# Nanobody variants against a SnoaL-like polyketide cyclase

A tryptophan sits on a strand of the SnoaL-like polyketide cyclase from Actinomycetes, in a site that mixes hydrophobic and charged side chains. Variants of a nanobody against this site were each compared with the parent, the best design at that point. All structures and outcomes were computed rather than measured, so every effect on binding is a prediction.

Target sequence: MATEGQMNVPRRYRATGPHETRQLIAKIRTAFPDAKFALQQRIEDDKGGVAFVWSVRGTHSGEVDGYSPTGAPATMTIVTSAITAPSGAR

Starting nanobody: EVQLVESGGGLVQPGGSLTLSCAASGFTFSNYEMAWYRQAPGKKRELVAGIDTDSDTKYMDSVKGRFTISRDNAKNSVYLQMNSLRAEDTAVYYCAAFYLDDGVKDYWGQGTLVTVSS

The two are predicted to dock like this:
């Protein structure tokens, strides 16, 4: 069983911190310009780390990674995790 | 600066009603999923109701049919109408905001106390 906080989501659908999250979301929105993200779960671990599980639904209407759009509906799950930082670490 | 300011809490009798409000500023409100959480003494914080950017709603089972979440994007506000209140609804209620693109940050208000007592 996978450890708490990330579930069994493939690595391509996981992001840590703002930079990785923006990259993942941008790639999803390129393939699925109509993507709808809905928060499914907020998971807090024993050390105050937080992960968010999102469902994503959209229509494959954009070209990504050389693949032409298929027009097919898709659903997927992604996990995003905050980087825990002290208040002065910005 | 991001701010979430709750209001509308107070003392109410069982069976009564309250409307909670949350005024938001410092971000593009229409891009955020909004929610109400509550925390009673000695208990962990729990989701009460959520409303996404398309105004689709979700509720914890114990409040379905009694509570209604709504949002007004023109006023940067989210509301929780609470009807048929029970003693077990006594808690501090927190407004929360979630935006995937903002580095998985969540934002929280300071809370408003709701006390349901005879």
């Amino acid at each position: 069983m996978a450890t708490e906080g990330q579930m069994n989501v493939p690595r391509r659908y996981r992001a840590t911190g703002p930079h990785e999250t923006r990259q993942l979301i941008a790639k999803i929105r390129t393939a699925f310009p109509d993507a709808k993200f809905a928060l499914q779960q907020r998971i807090e671990d024993d050390k105050g780390g937080v992960a968010f599980v999102w469902s994503v639904r959209g229509t494959h209407s954009g070209e990504v990674d050389g693949y032409s759009p298929t027009g097919a509906p898709a659903t997927m799950t992604i996990v995003t995790s905050a980087i825990t930082a002290p208040s002065g670490a910005r | 600066e991001v701010q979430l300011v709750e209001s509308g809490g107070g003392l109410v009798q069982p069976g009564g009603s309250l409307t909670l409000s949350c005024a938001a500023s410092g971000f593009t409100f229409s891009n955020y999923e909004m929610a109400w959480y509550r925390q009673a003494p000695g208990k962990k914080r729990e989701l009460v109701a959520g409303i996404d950017t398309d105004s689709d709603t979700k509720y914890m089972d114990s409040v379905k049919g009694r509570f209604t979440i709504s949002r007004d994007n023109a006023k940067n506000s989210v509301y929780l109408q609470m009807n048929s209140l029970r003693a077990e609804d006594t808690a501090v209620y927190y407004c929360a905001a979630f935006y995937l693109d903002d580095g998985v940050k969540d934002y929280w208000g300071q809370g408003t106390l709701v006390t349901v007592s005879s």

Numbering is sequential along each chain and follows no antibody scheme.

## CDR3 beside target R42 and F52

The first candidate, F98->Y, altered a CDR3 ring that lay against target L39, R42 and F52. The predicted verdict was an impaired binder. No reliable pose emerged, but the added hydroxyl may have been costly to bury.

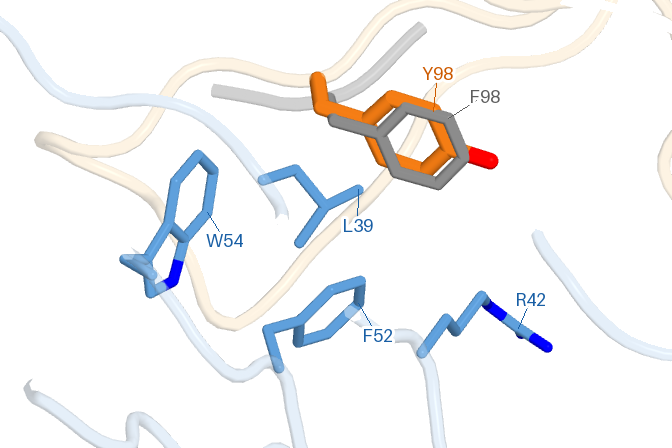
F98->Y with target L39, R42, F52 and W54, showing the old side chain in gray, the new in orange and target residues in blue. Only one of the repeated predictions is pictured each time, with dashes for its possible hydrogen bonds; some don't hold up in repeat predictions, and the text doesn't count them.

D106->L replaced a CDR3 aspartate that formed a salt bridge with target R42 and touched F52. Here the mutation lowered predicted binding. The complex could not be modeled with confidence, plausibly because leucine cannot pair with arginine's charge.

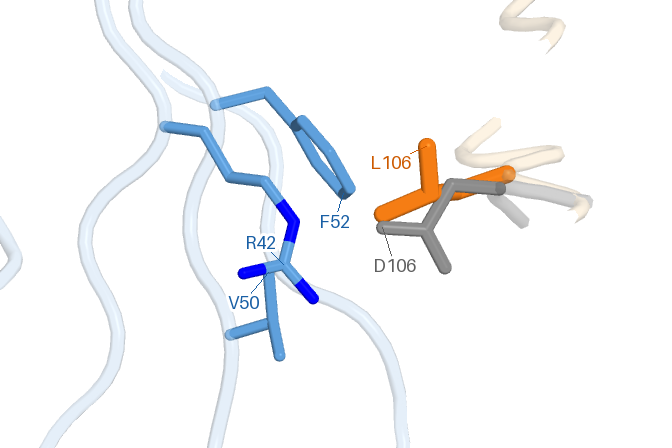
D106->L laid onto the parent's pose, with target R42, V50 and F52.

K105->S changed a CDR3 lysine that had no consistent target contact. The resulting nanobody was predicted to bind more loosely than the parent. Its placement was uncertain, and the contacts did not explain the loss.

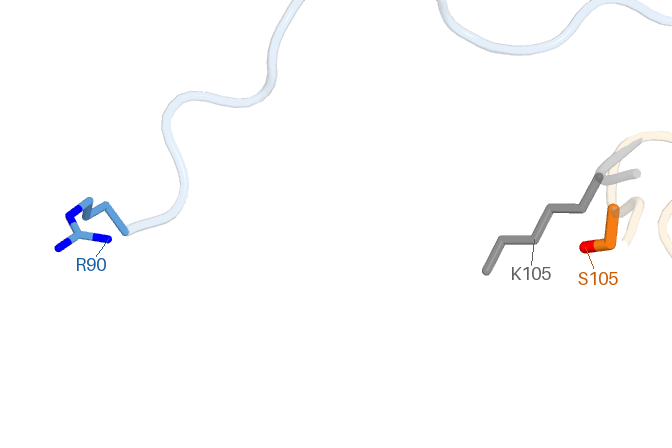
K105->S with target R90.

K105->D reversed the charge of the same lysine. Computed binding deteriorated, again without a dependable pose. Since serine had also fared worse, the lysine may have helped balance the acidic CDR3 loop.

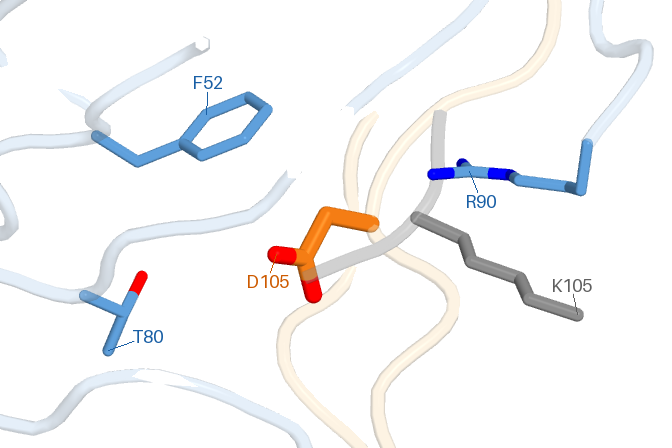
K105->D with target F52, T80 and R90.

## The target's L39 strand and the CDR3 loop

E33->D shortened a CDR1 glutamate that rested on target L39 and hydrogen-bonded to its backbone. With this mutation, affinity was expected to rise, and the candidate became the parent. Aspartate kept the hydrogen bond, and its shorter reach may have seated the nanobody better. Elsewhere, binder D54 gained a salt bridge to target R57, binder V104 traded target T80 for W54, and binder R45 approached the like-charged target R42. Binder D52 lost its bridge to target K36, and binder D106 left target F52.

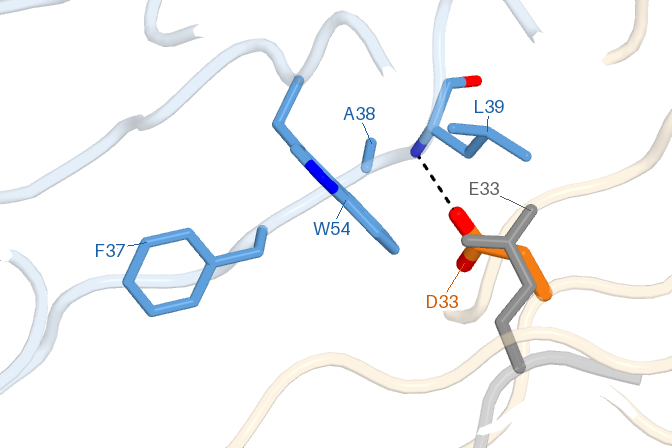
E33->D with target F37, A38, L39 and W54.

L100->I moved the branch point of a CDR3 leucine nestled among target I25, F37 and W54. The computed verdict was a roughly equivalent binder, and leucine was retained. Isoleucine touched the same residues, suggesting that this hydrophobic patch accepted either shape.

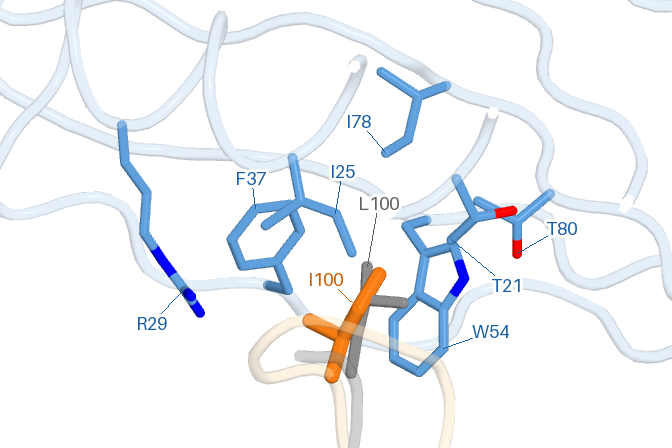
L100->I with target residues including I25, F37 and W54.

Y99->I removed a CDR3 ring that only grazed target W54. Here predicted binding fell sharply, and no trustworthy pose remained. So slight a contact did not explain the loss, although the tyrosine may have supported the loop's shape.

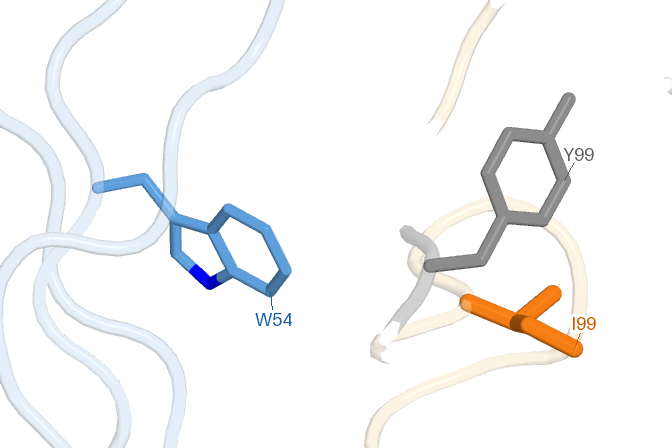
Y99->I with target W54.

K58->N replaced a CDR2 lysine that hydrogen-bonded to the backbone of target L39 and Q40. This candidate was modeled as a far looser binder than the parent. Its position was unresolved, but the shorter, neutral asparagine probably could not reach the same backbone carbonyls.

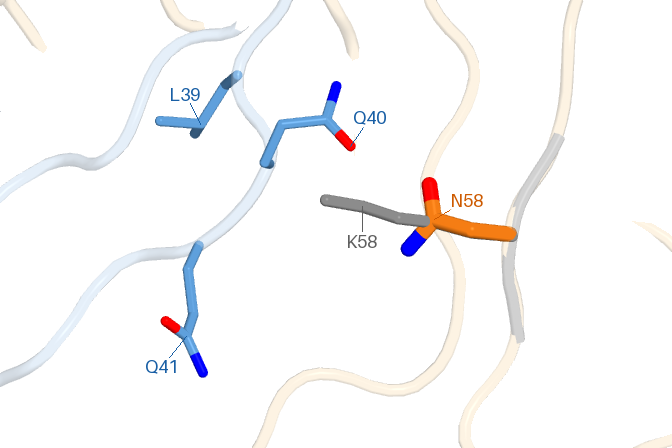
K58->N laid onto the parent's pose, with target L39, Q40 and Q41.

G103->D added an acidic side chain where CDR3 brushed target T21. Predicted binding deteriorated greatly, with no convincing pose. The loop may have needed glycine's backbone freedom, or may not have tolerated another charge beside its own D101 and D102.

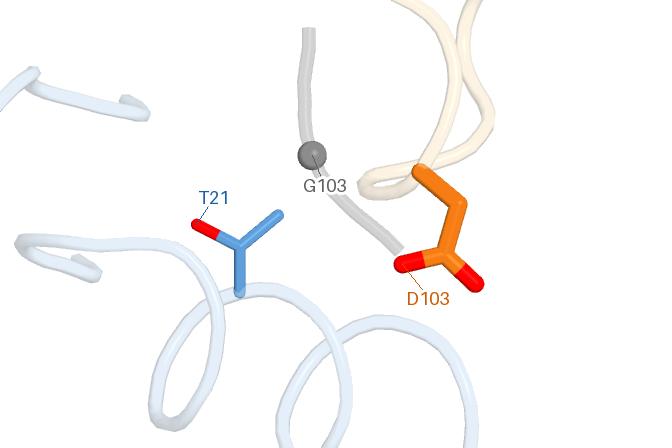
G103->D laid onto the parent's pose, with target T21.

K105->S was tested again in the parent carrying D33, where the lysine still lacked a steady target partner. With serine there, affinity was expected to fall steeply. Serine touched target F52 and hydrogen-bonded to T80, but binder K58 lost its bonds to the target backbone and binder V104 left target F52. The new contacts apparently did not compensate, consistent with an indirect role for the lysine.

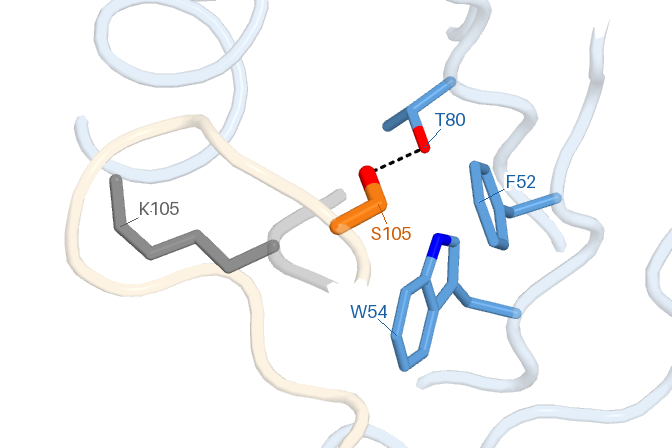
K105->S with target F52, W54 and T80, the parent laid onto the candidate's pose.

## CDR1 and the base of CDR3

D33->A removed the CDR1 carboxylate that hydrogen-bonded to the backbone of target L39. The predicted verdict was a severely impaired binder. No pose was well supported, probably because alanine's side chain cannot accept that bond.

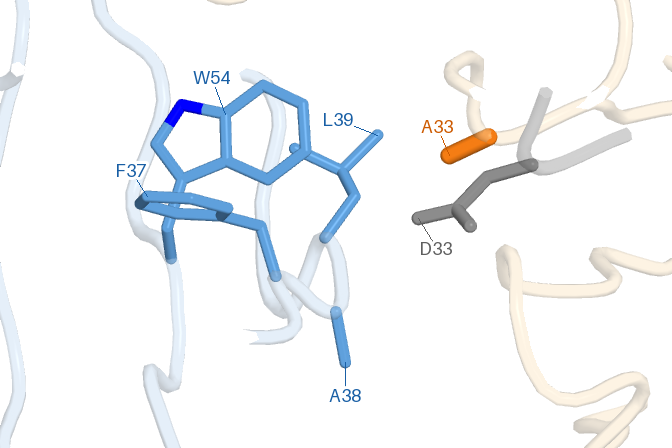
D33->A with target F37, A38, L39 and W54.

D33->L exchanged the same backbone-binding aspartate for a nonpolar residue of similar shape. Here too computed binding dropped far below the parent's. The nanobody could not be placed reliably, suggesting that shape was no substitute for the polar group.

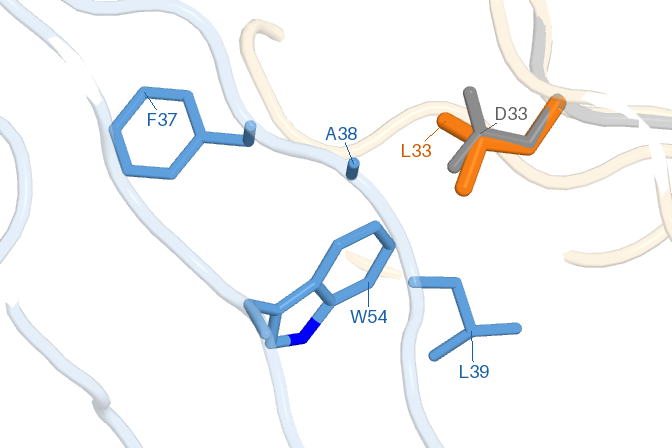
D33->L laid onto the parent's pose, with target F37, A38, L39 and W54.

D106->W replaced an aspartate that, in this parent, formed a salt bridge with target R90. The result was a much looser predicted binder, with no settled pose. Like leucine earlier, tryptophan removed a negative charge near target arginines, the likely shared cause.

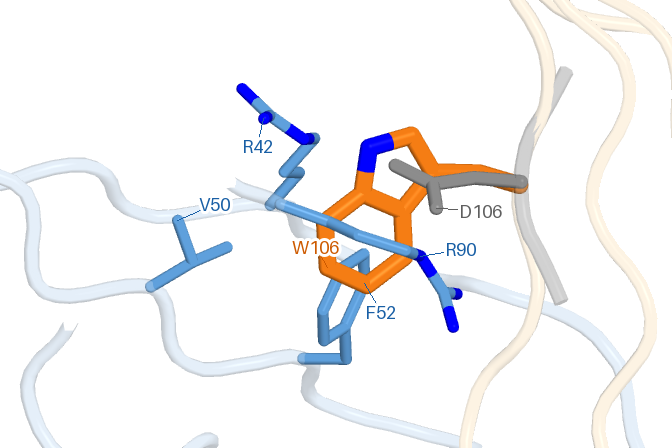
D106->W laid onto the parent's pose, with target R42, V50, F52 and R90.

D106->E lengthened that partner of target R90 while keeping its charge. Modeled binding improved, and this candidate became the parent. Glutamate formed a salt bridge with target R42 and lay against F52 and P86. The extra methylene probably made it easier to pair charges while covering nonpolar surface.

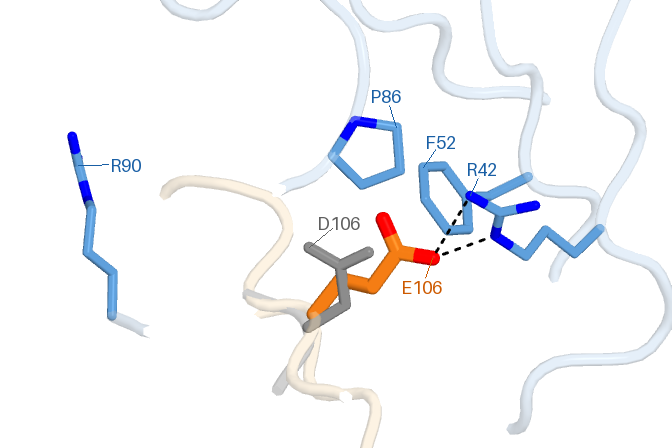
D106->E with target R42, F52, P86 and R90.

## CDR1 and CDR2 along target K36 to L39

D54->W replaced a CDR2 aspartate that formed salt bridges with target K36 and R57. With this mutation, affinity was expected to hold about steady, and the parent was kept. The binder's new tryptophan rested against both residues, while binder D33 and D52 gained contact with target A38. Added packing may have offset the lost charge pairs.

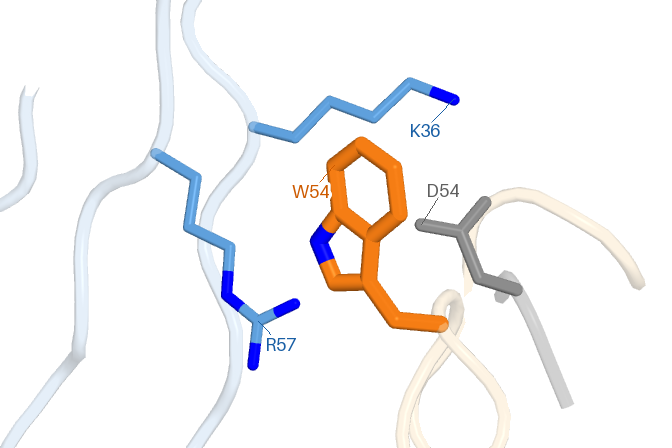
Binder D54->W with target K36 and R57.

D33->I put a branched hydrocarbon in place of the aspartate bonded to the backbone of target L39. The computed verdict was a greatly impaired binder. Isoleucine touched target A38, L39 and W54 but made no hydrogen bond. As with alanine and leucine, the missing bond was the likely cost.

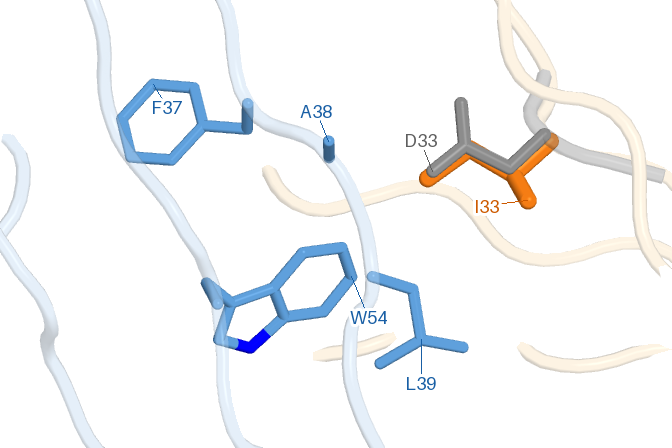
D33->I with target F37, A38, L39 and W54.

T53->Y enlarged a CDR2 threonine that hydrogen-bonded to target K36. Here the mutation raised predicted binding and was retained. Tyrosine lay across target K36, F37 and A38, and binder D33 and D52 gained packing on the same strand. This broader coverage seemingly outweighed the loss of polar links, including those from binder D54 to target K36 and from binder K58 to target L39.

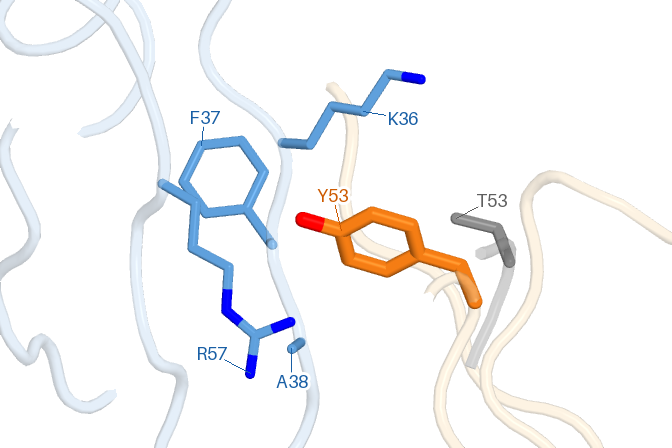
T53->Y with target K36, F37, A38 and R57.

## The whole interface

The best design overall carried E33->D/T53->Y/D106->E and ranked far above the starting nanobody in predicted binding. Its interface was modeled with confidence.

Final sequence: EVQLVESGGGLVQPGGSLTLSCAASGFTFSNYDMAWYRQAPGKKRELVAGIDYDSDTKYMDSVKGRFTISRDNAKNSVYLQMNSLRAEDTAVYYCAAFYLDDGVKEYWGQGTLVTVSS

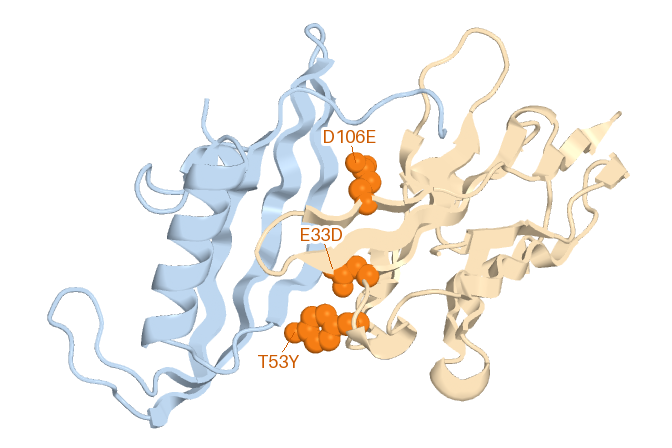
The final complex, with the target in pale blue, the binder in pale orange and the side chains changed by E33->D/T53->Y/D106->E as orange spheres.

Along the target strand from K36 to Q40, the predictions favored backbone hydrogen bonds flanked by packing. On the binder, that meant a short carboxylate at 33, a long lysine at 58 and a tyrosine ring at 53. Binder F98, L100 and V104 covered the hydrophobic surface formed by target I25, F37, L39, F52 and W54. Binder position 106 called for an acid, preferably glutamate paired with target R42.

Isoleucine at binder position 100 and tryptophan at binder position 54 were tolerated without predicted gain. The predictions disfavored nonpolar residues at 33 or 106, a ring hydroxyl at 98 and asparagine at 58. They also favored keeping the binder's Y99, G103 and K105, whose tested replacements were costly even though those residues made little or no direct contact with the target.